Student: The target is a helix-turn-helix domain-containing protein from Ktedonobacterales: MSQRRSDVVLAPVMQSGDVPLLLLTITQAAQRLNVSRSLLYDLVLSGEMVSIKIKKARRIPVAELEAFIQKQLQGGKDDE

The starting antibody Fv, numbered sequentially along each chain, is: VH: EVKLHQSGAELVNPGASVKISCKAPGYTFNYQRIEWVKQRPGHGLEWIGEIIINSGKTNYNEKFKDKATFTADTSSNTAYMQLSSLTSDDSAVYYCAKDAAAYWGQGTTVTVSS VL: DIELTQSPSSMYASLGERVTITCKASQDVDDFLNWFQQKPGKSPKTLIYHTDELQDGVPSRFSGSGSGQDYSLIISSLEFEDMGIYYCLQLNKLPRTFGGGTKLELK

This is the structural model for those sequences.
Amino acid sequence: MSQRRSDVVLAPVMQSGDVPLLLLTITQAAQRLNVSRSLLYDLVLSGEMVSIKIKKARRIPVAELEAFIQKQLQGGKDDE
Amino acid sequence: EVKLHQSGAELVNPGASVKISCKAPGYTFNYQRIEWVKQRPGHGLEWIGEIIINSGKTNYNEKFKDKATFTADTSSNTAYMQLSSLTSDDSAVYYCAKDAAAYWGQGTTVTVSS
Amino acid sequence: DIELTQSPSSMYASLGERVTITCKASQDVDDFLNWFQQKPGKSPKTLIYHTDELQDGVPSRFSGSGSGQDYSLIISSLEFEDMGIYYCLQLNKLPRTFGGGTKLELK
Repeated sequence: MSQRRSDVVLAPVMQSGDVPLLLLTITQAAQRLNVSRSLLYDLVLSGEMVSIKIKKARRIPVAELEAFIQKQLQGGKDDE
Repeated sequence: EVKLHQSGAELVNPGASVKISCKAPGYTFNYQRIEWVKQRPGHGLEWIGEIIINSGKTNYNEKFKDKATFTADTSSNTAYMQLSSLTSDDSAVYYCAKDAAAYWGQGTTVTVSS
Repeated sequence: DIELTQSPSSMYASLGERVTITCKASQDVDDFLNWFQQKPGKSPKTLIYHTDELQDGVPSRFSGSGSGQDYSLIISSLEFEDMGIYYCLQLNKLPRTFGGGTKLELK
């Protein structure tokens, strides 16, 4: 059950071994937010979700997921 | 599954206006961006612009800034495109699209009578 | 505006054939490139988004590749239902722009 707090801290994405990932693929980021890959891609296109490229690999920093969730908790009421 | 439902075909007189709707499924969160596309036989596809339903923020292709006006209704999760001062060049199929054009509406045919 | 040049503009292919359609952009589109199919009288159906991400419900015989200005759609083994017109779409810059299409017909 994901936590709903004023400050959101996501659990690290873990792979075999014990080094947590700091950068996620589009698929991993979409899974962490429980949204489709296409919606995550749309958020990147619109600038709502910042991505970086390492060579040809597009990645989403975990901090961007945290910031996005924080904006949804705060900004859902202040469209104007 | 994502379904976009557009309003039905329109037959209109030159100089009139028409308003096309595009109903998106309910929110996943406080953001839905709808794009509008024009398709004419022999002229390919043209991006008209976009609107974010929740904020009403719009971006228009400069070619259509004096032709199209976007609005939205957040309570019904519906985007609208109004086309004004219609001419025969506006006869086309108009599509809405969502999630970086991953999903498309069924299209709305507008026919401007001569 | 970014121009997208598709090649070929039309082609005939046989069932089971590997088909490759290309899209060349006039400037770098940073992998923000989609492919969609349209059959006569039907709405577009997106096959690939973000260069190589397969849309849900699209058969795995479809794949995409490319970077920068040069992108490809590949059908590994052509099926009868794959006939139609294929378009690329760039989403890196406003206005969004489309390729001219590639008509794929069964030989």

Tutor: All structures and binding effects here are computed predictions rather than measurements.

Student: What does heavy A100G + light F32E do? Heavy Ala100, in CDR-H3, rests against target Tyr41 and Asp42; light Phe32, in CDR-L1, covers target Tyr41, Val44, Leu45 and Arg58.

Tutor: The variant is predicted to bind worse. Glycine keeps only a backbone hydrogen bond to Asp42. Glutamate pairs with Arg58 but leaves Val44. Lost nonpolar contact at either site could be responsible.

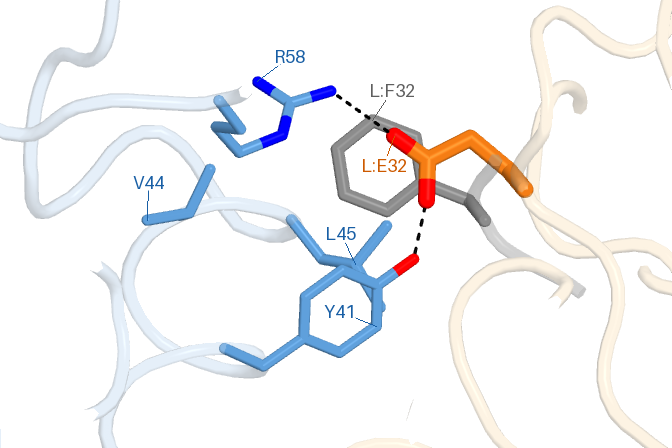
Light F32E beside target Tyr41, Val44, Leu45 and Arg58, with the old side chain gray, the new one orange and target residues blue. Only one of the repeated predictions is pictured each time, with dashes for its possible hydrogen bonds; the text follows the consensus of the predictions, so the two can differ.

Student: And heavy F29M + light F32G? Heavy Phe29, in CDR-H1, touches target Val35, Leu39 and Phe68.

Tutor: The modelled interaction gets weaker. Methionine reaches only Leu39, and glycine just grazes Tyr41. Removing either ring probably uncovers hydrophobic surface.

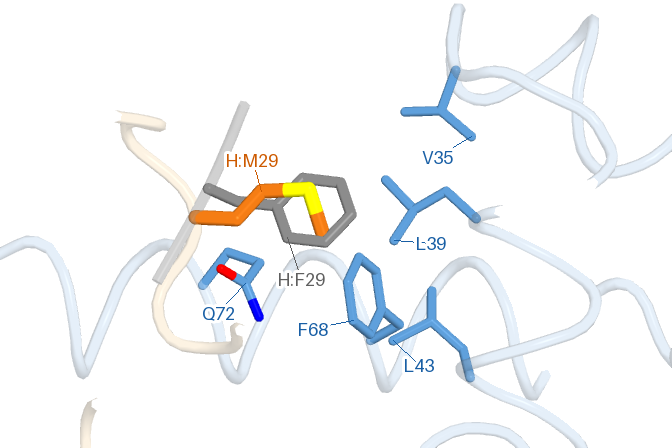
Heavy F29M with target Val35, Leu39 and Phe68.

Student: Light Glu53, in CDR-L2, forms a salt bridge with target Arg37. What about E53D?

Tutor: This is predicted to bind better and becomes the parent. Aspartate keeps the bridge, nestles against Arg37 and Tyr41, and hydrogen-bonds to Tyr41. The shorter acid seems placed to serve both.

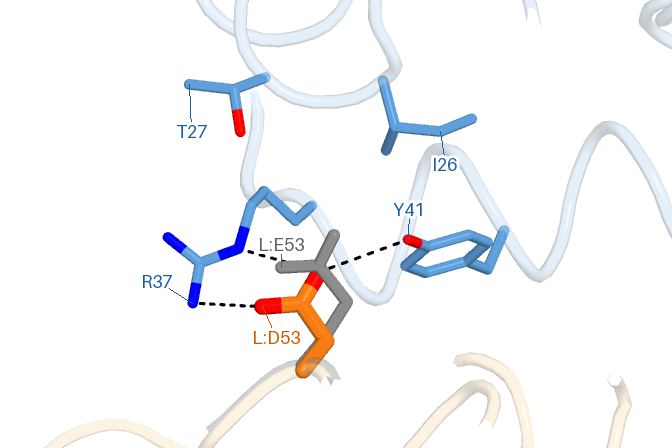
Light E53D with target Arg37 and Tyr41.

Student: Nearby, light His50 hydrogen-bonds to target Tyr41 and Arg58. How does H50Q fare?

Tutor: The modelled interaction weakens. Glutamine touches Tyr41 but makes neither bond, suggesting that the rigid ring positions its polar atoms better.

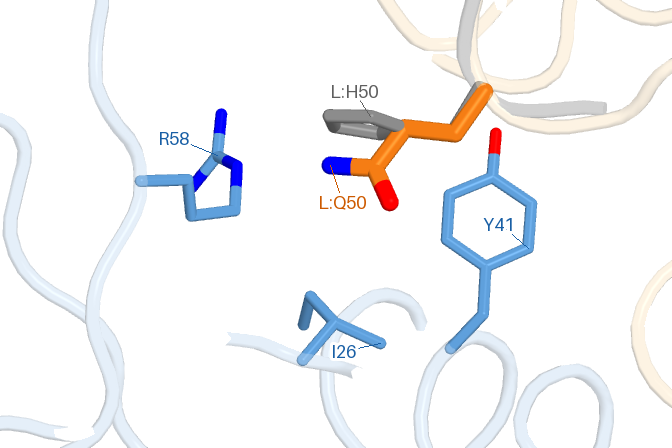
Light H50Q with target Tyr41 and Arg58.

Student: What about heavy Y31L + D99E? Heavy Tyr31 hydrogen-bonds to target Asp42 and Ser46 and touches Leu43 and Glu48. Heavy Asp99 lies against target Ser38 and Leu39, near Asp42's like charge.

Tutor: The modelled interaction gets stronger, and both substitutions carry forward. Leucine meets hydrophobic Leu39 and Phe68. Glutamate hydrogen-bonds to Ser36 and Ser38, and its extra length may ease repulsion from Asp42. Either could account for the gain.

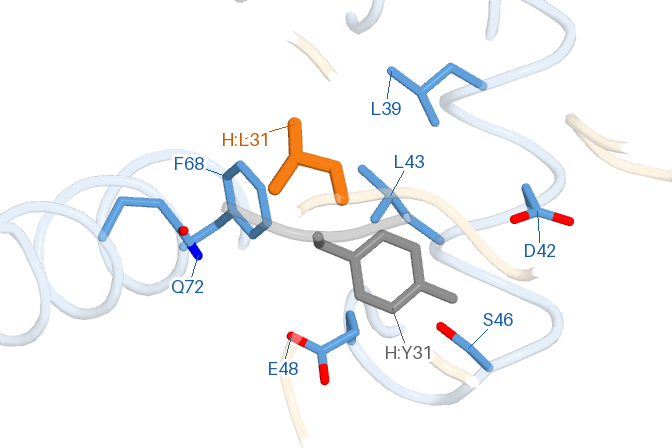
Heavy Y31L with target Leu39, Asp42, Ser46 and Phe68.

Student: Light Asp31 forms a salt bridge with target Lys53. What happens with D31M?

Tutor: Predicted binding is about the same, so the parent stays. Methionine touches target Lys56 instead, perhaps offsetting the lost bridge.

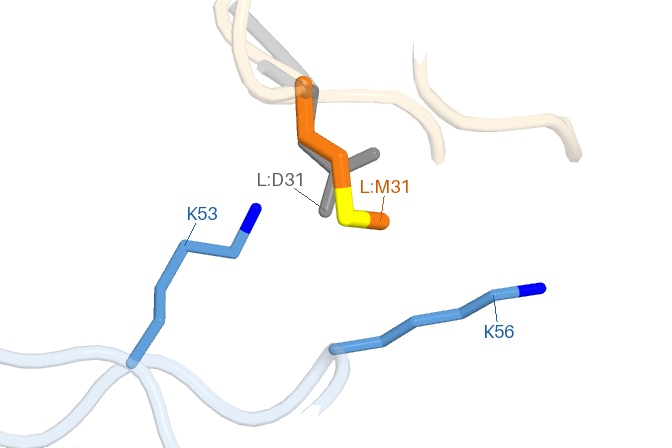
Light D31M with target Lys53 and Lys56.

Student: And heavy R33K + E99Y? Heavy Arg33 pairs with target Asp42, while heavy Glu99 bonds to the two serines.

Tutor: That variant is predicted to bind far worse. Lysine keeps the salt bridge, but tyrosine loses both serine bonds. I suspect the tyrosine, though this pair cannot separate them.

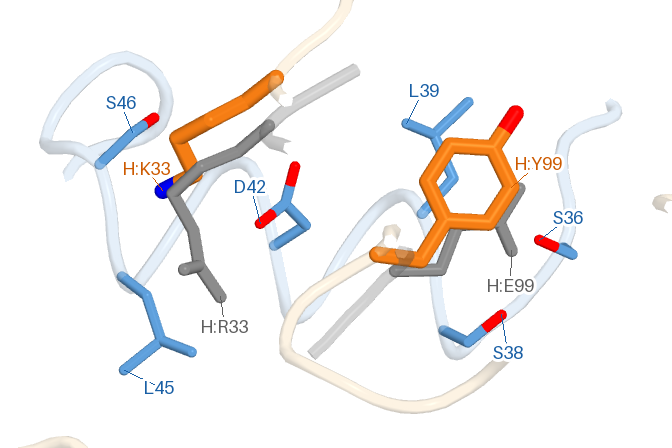
Heavy E99Y and R33K with target Ser36, Ser38, Leu39 and Asp42.

Student: Heavy Leu31 touches target Leu39 and Phe68. What does L31V do?

Tutor: The modelled interaction is essentially unchanged. Valine contacts target Leu43 and Glu48, while heavy Phe29 takes over Phe68, apparently compensating.

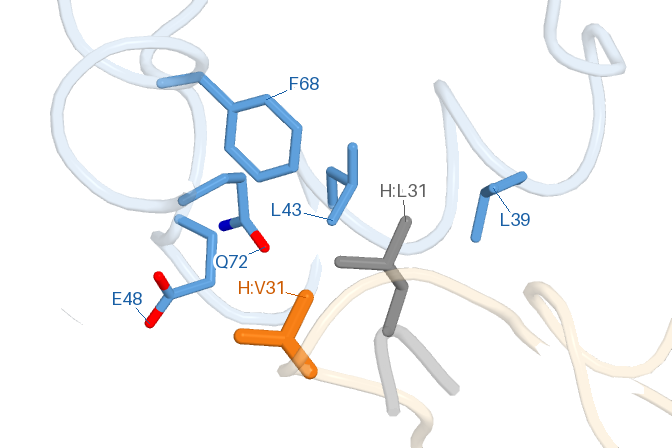
Heavy L31V with target Leu39, Leu43, Glu48 and Phe68.

Student: What about heavy A100W, where alanine lies against target Tyr41 and Asp42?

Tutor: It is predicted to bind far worse. The binder shifts position, and tryptophan finds no lasting contact. There is probably no room for so large a ring.

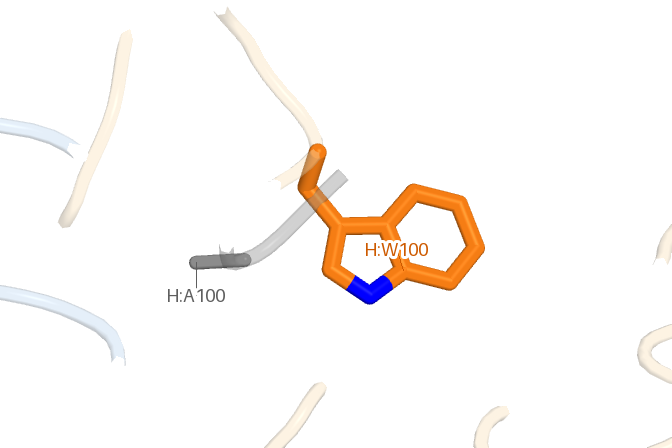
Heavy A100W, with the old binder overlaid on the new pose and no target residue close enough to draw.

Student: And heavy L31F, replacing the leucine beside target Leu39 and Phe68?

Tutor: Predicted binding holds about level. Phenylalanine touches target Leu43, Ser46 and Glu48, and heavy Phe29 again covers Phe68. This position seems to accept nonpolar residues of several sizes.

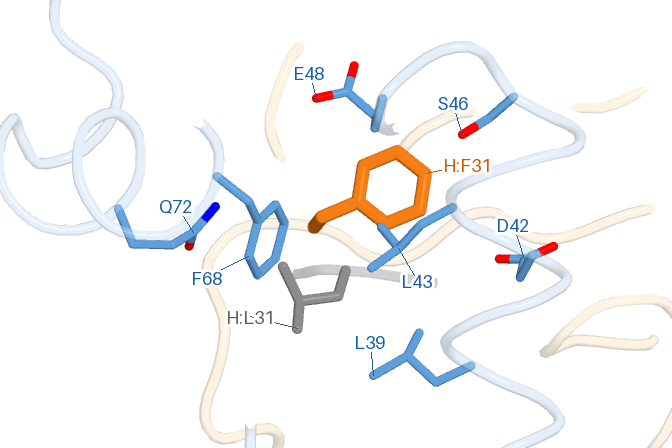
Heavy L31F with target Leu43, Ser46, Glu48 and Phe68.

Student: Light Leu91, in CDR-L3, contacts target Leu45. How does L91S fare?

Tutor: The modelled interaction gets weaker. Serine still touches Leu45, but a small polar group presumably shields it less well.

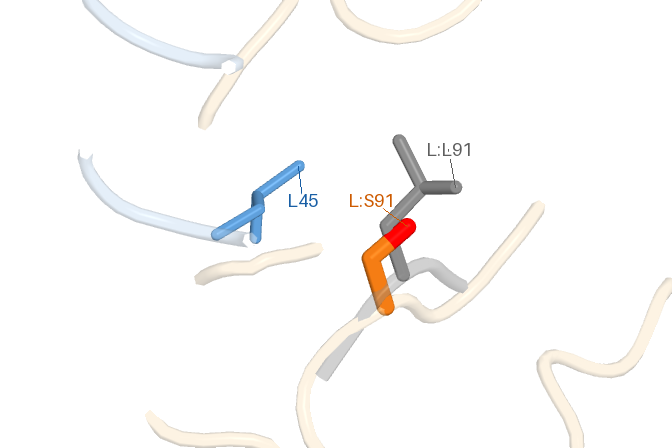
Light L91S with target Leu45.

Student: What about light D31S + D53E? Light Asp31 pairs with target Lys53, and light Asp53 engages target Arg37 and Tyr41.

Tutor: This is predicted to bind worse. Serine loses the salt bridge, and glutamate keeps Arg37 but releases Tyr41. Either loss could matter.

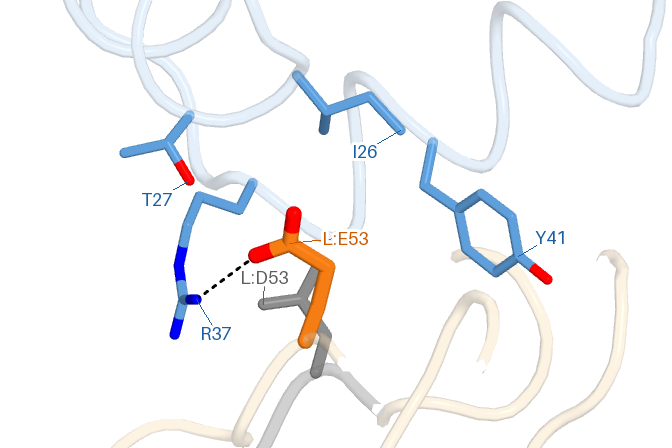
Light D53E with target Arg37 and Tyr41.

Student: And heavy N30D + light F32Y? Heavy Asn30 has no stable contact in this parent; light Phe32 covers target Val44, Leu45 and Arg58.

Tutor: The modelled interaction weakens. Aspartate finds no partner, while tyrosine keeps those contacts, adds Tyr41 and hydrogen-bonds to Arg58. Heavy Thr28 and Leu31 lose target Leu39, but the contacts don't reveal which substitution is responsible.

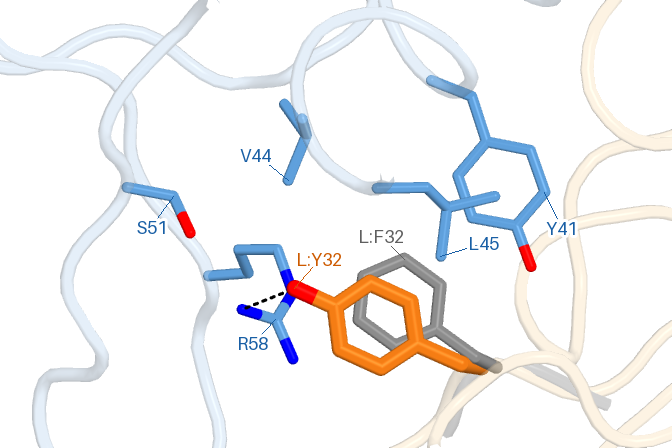
Light F32Y with target Tyr41, Val44, Leu45 and Arg58.

Student: Light Tyr49, in the framework, hydrogen-bonds to target Arg37 and touches Ser38 and Tyr41. What does Y49L do?

Tutor: The variant is predicted to bind better and becomes the parent. Leucine retains Ser38 and Tyr41, while Arg37 gains a salt bridge with light Asp56 and contact with light Asp53. Removing the ring may let the arginine settle among these acids.

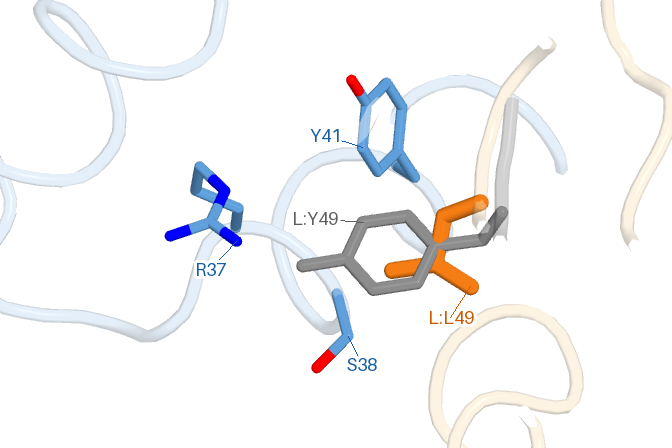
Light Y49L with target Arg37, Ser38 and Tyr41.

Student: How does light D31M fare in this parent, where the aspartate still pairs with target Lys53?

Tutor: Again, predicted binding is about the same. Methionine trades Lys53 for Lys56, so that bridge looks replaceable.

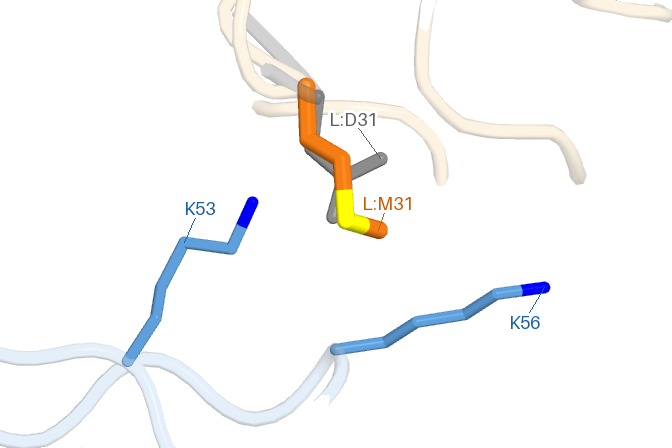
Light D31M with target Lys53 and Lys56.

Student: Light Leu94, in CDR-L3, has no persistent target contact. What about L94S?

Tutor: The modelled interaction hardly changes. Serine makes no lasting contact either, which probably explains it.

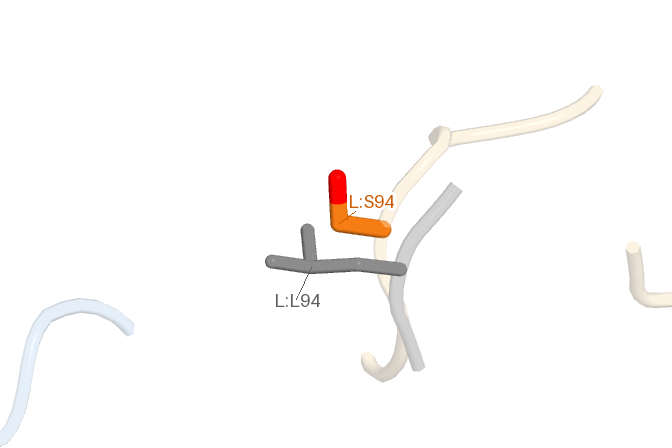
Light L94S, with no target residue close enough to draw.

Student: And heavy R33K alone, at the salt bridge with target Asp42?

Tutor: It is predicted to bind about as well, and the parent stays. Lysine preserves the bridge, so either positive residue seems adequate. That points to heavy E99Y for the earlier large loss, although the parent differed.

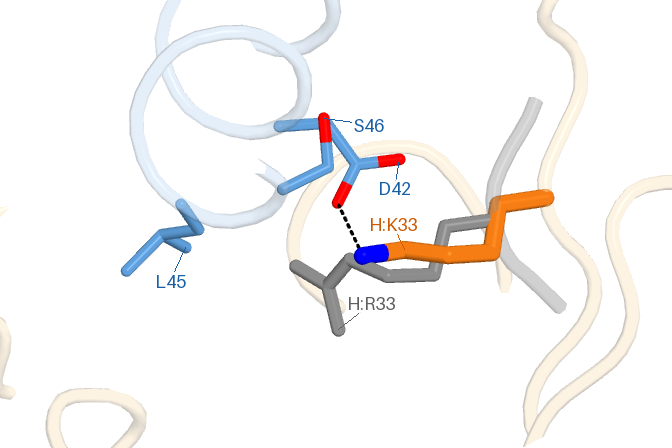
Heavy R33K with target Asp42, Leu45 and Ser46.

Student: What about light D53E alone? The aspartate pairs with target Arg37 and hydrogen-bonds to Tyr41.

Tutor: The modelled interaction gets weaker. Glutamate keeps the salt bridge and touches Tyr41 but loses the hydrogen bond. With charge unchanged, length is the likely cause.

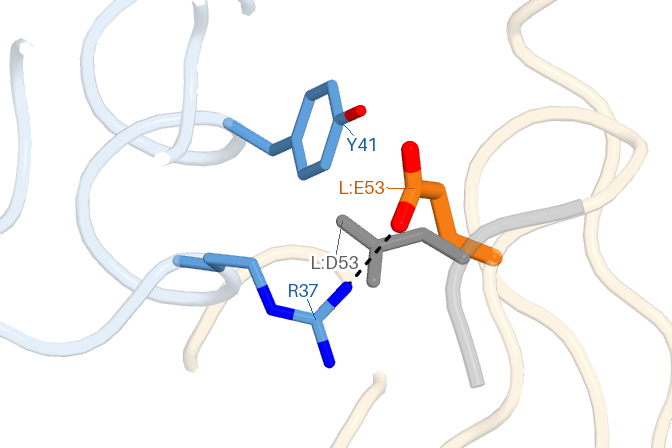
Light D53E with target Arg37 and Tyr41.

Student: Which design comes out best?

Tutor: The one carrying heavy Y31L + D99E and light Y49L + E53D. It is predicted to bind far better than the start, with a confidently modelled interface: VH: EVKLHQSGAELVNPGASVKISCKAPGYTFNLQRIEWVKQRPGHGLEWIGEIIINSGKTNYNEKFKDKATFTADTSSNTAYMQLSSLTSDDSAVYYCAKEAAAYWGQGTTVTVSS VL: DIELTQSPSSMYASLGERVTITCKASQDVDDFLNWFQQKPGKSPKTLILHTDDLQDGVPSRFSGSGSGQDYSLIISSLEFEDMGIYYCLQLNKLPRTFGGGTKLELK

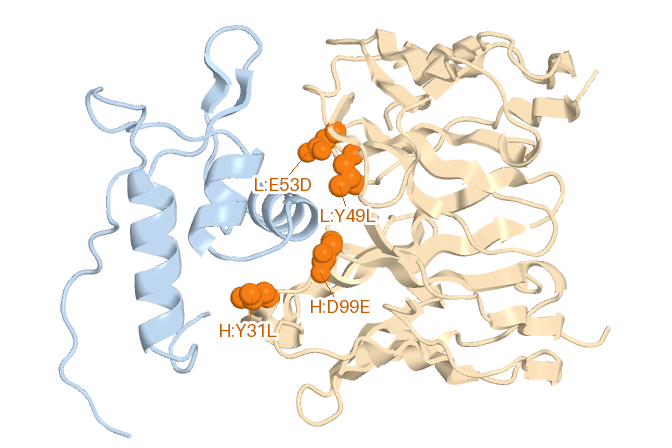
The final complex, with the target pale blue, the binder pale orange and side chains differing from the start as orange spheres.

Student: What does this target want from a binder?

Tutor: The predictions favor a close fit along the target helix from Arg37 to Leu45. Target Arg37 suits acids at light 53 and 56, with aspartate at 53 also bonding to Tyr41, and leucine rather than tyrosine at light 49. Target Ser36 and Ser38 suit glutamate at heavy 99. Target Asp42 suits a positive residue at heavy 33 and a small alanine at heavy 100.

Light His50 and Asp30 hold target Arg58. Light Leu91 covers target Leu45, as does light Phe32, which was only replaced alongside other substitutions. Heavy 31 accepts several nonpolar residues, and light 31 and 94 show some latitude.

The predictions argue against bulky rings at heavy 100 and probably heavy 99, a longer acid at light 53, glutamine at light 50, and stripping nonpolar cover from target Val44 and Leu45.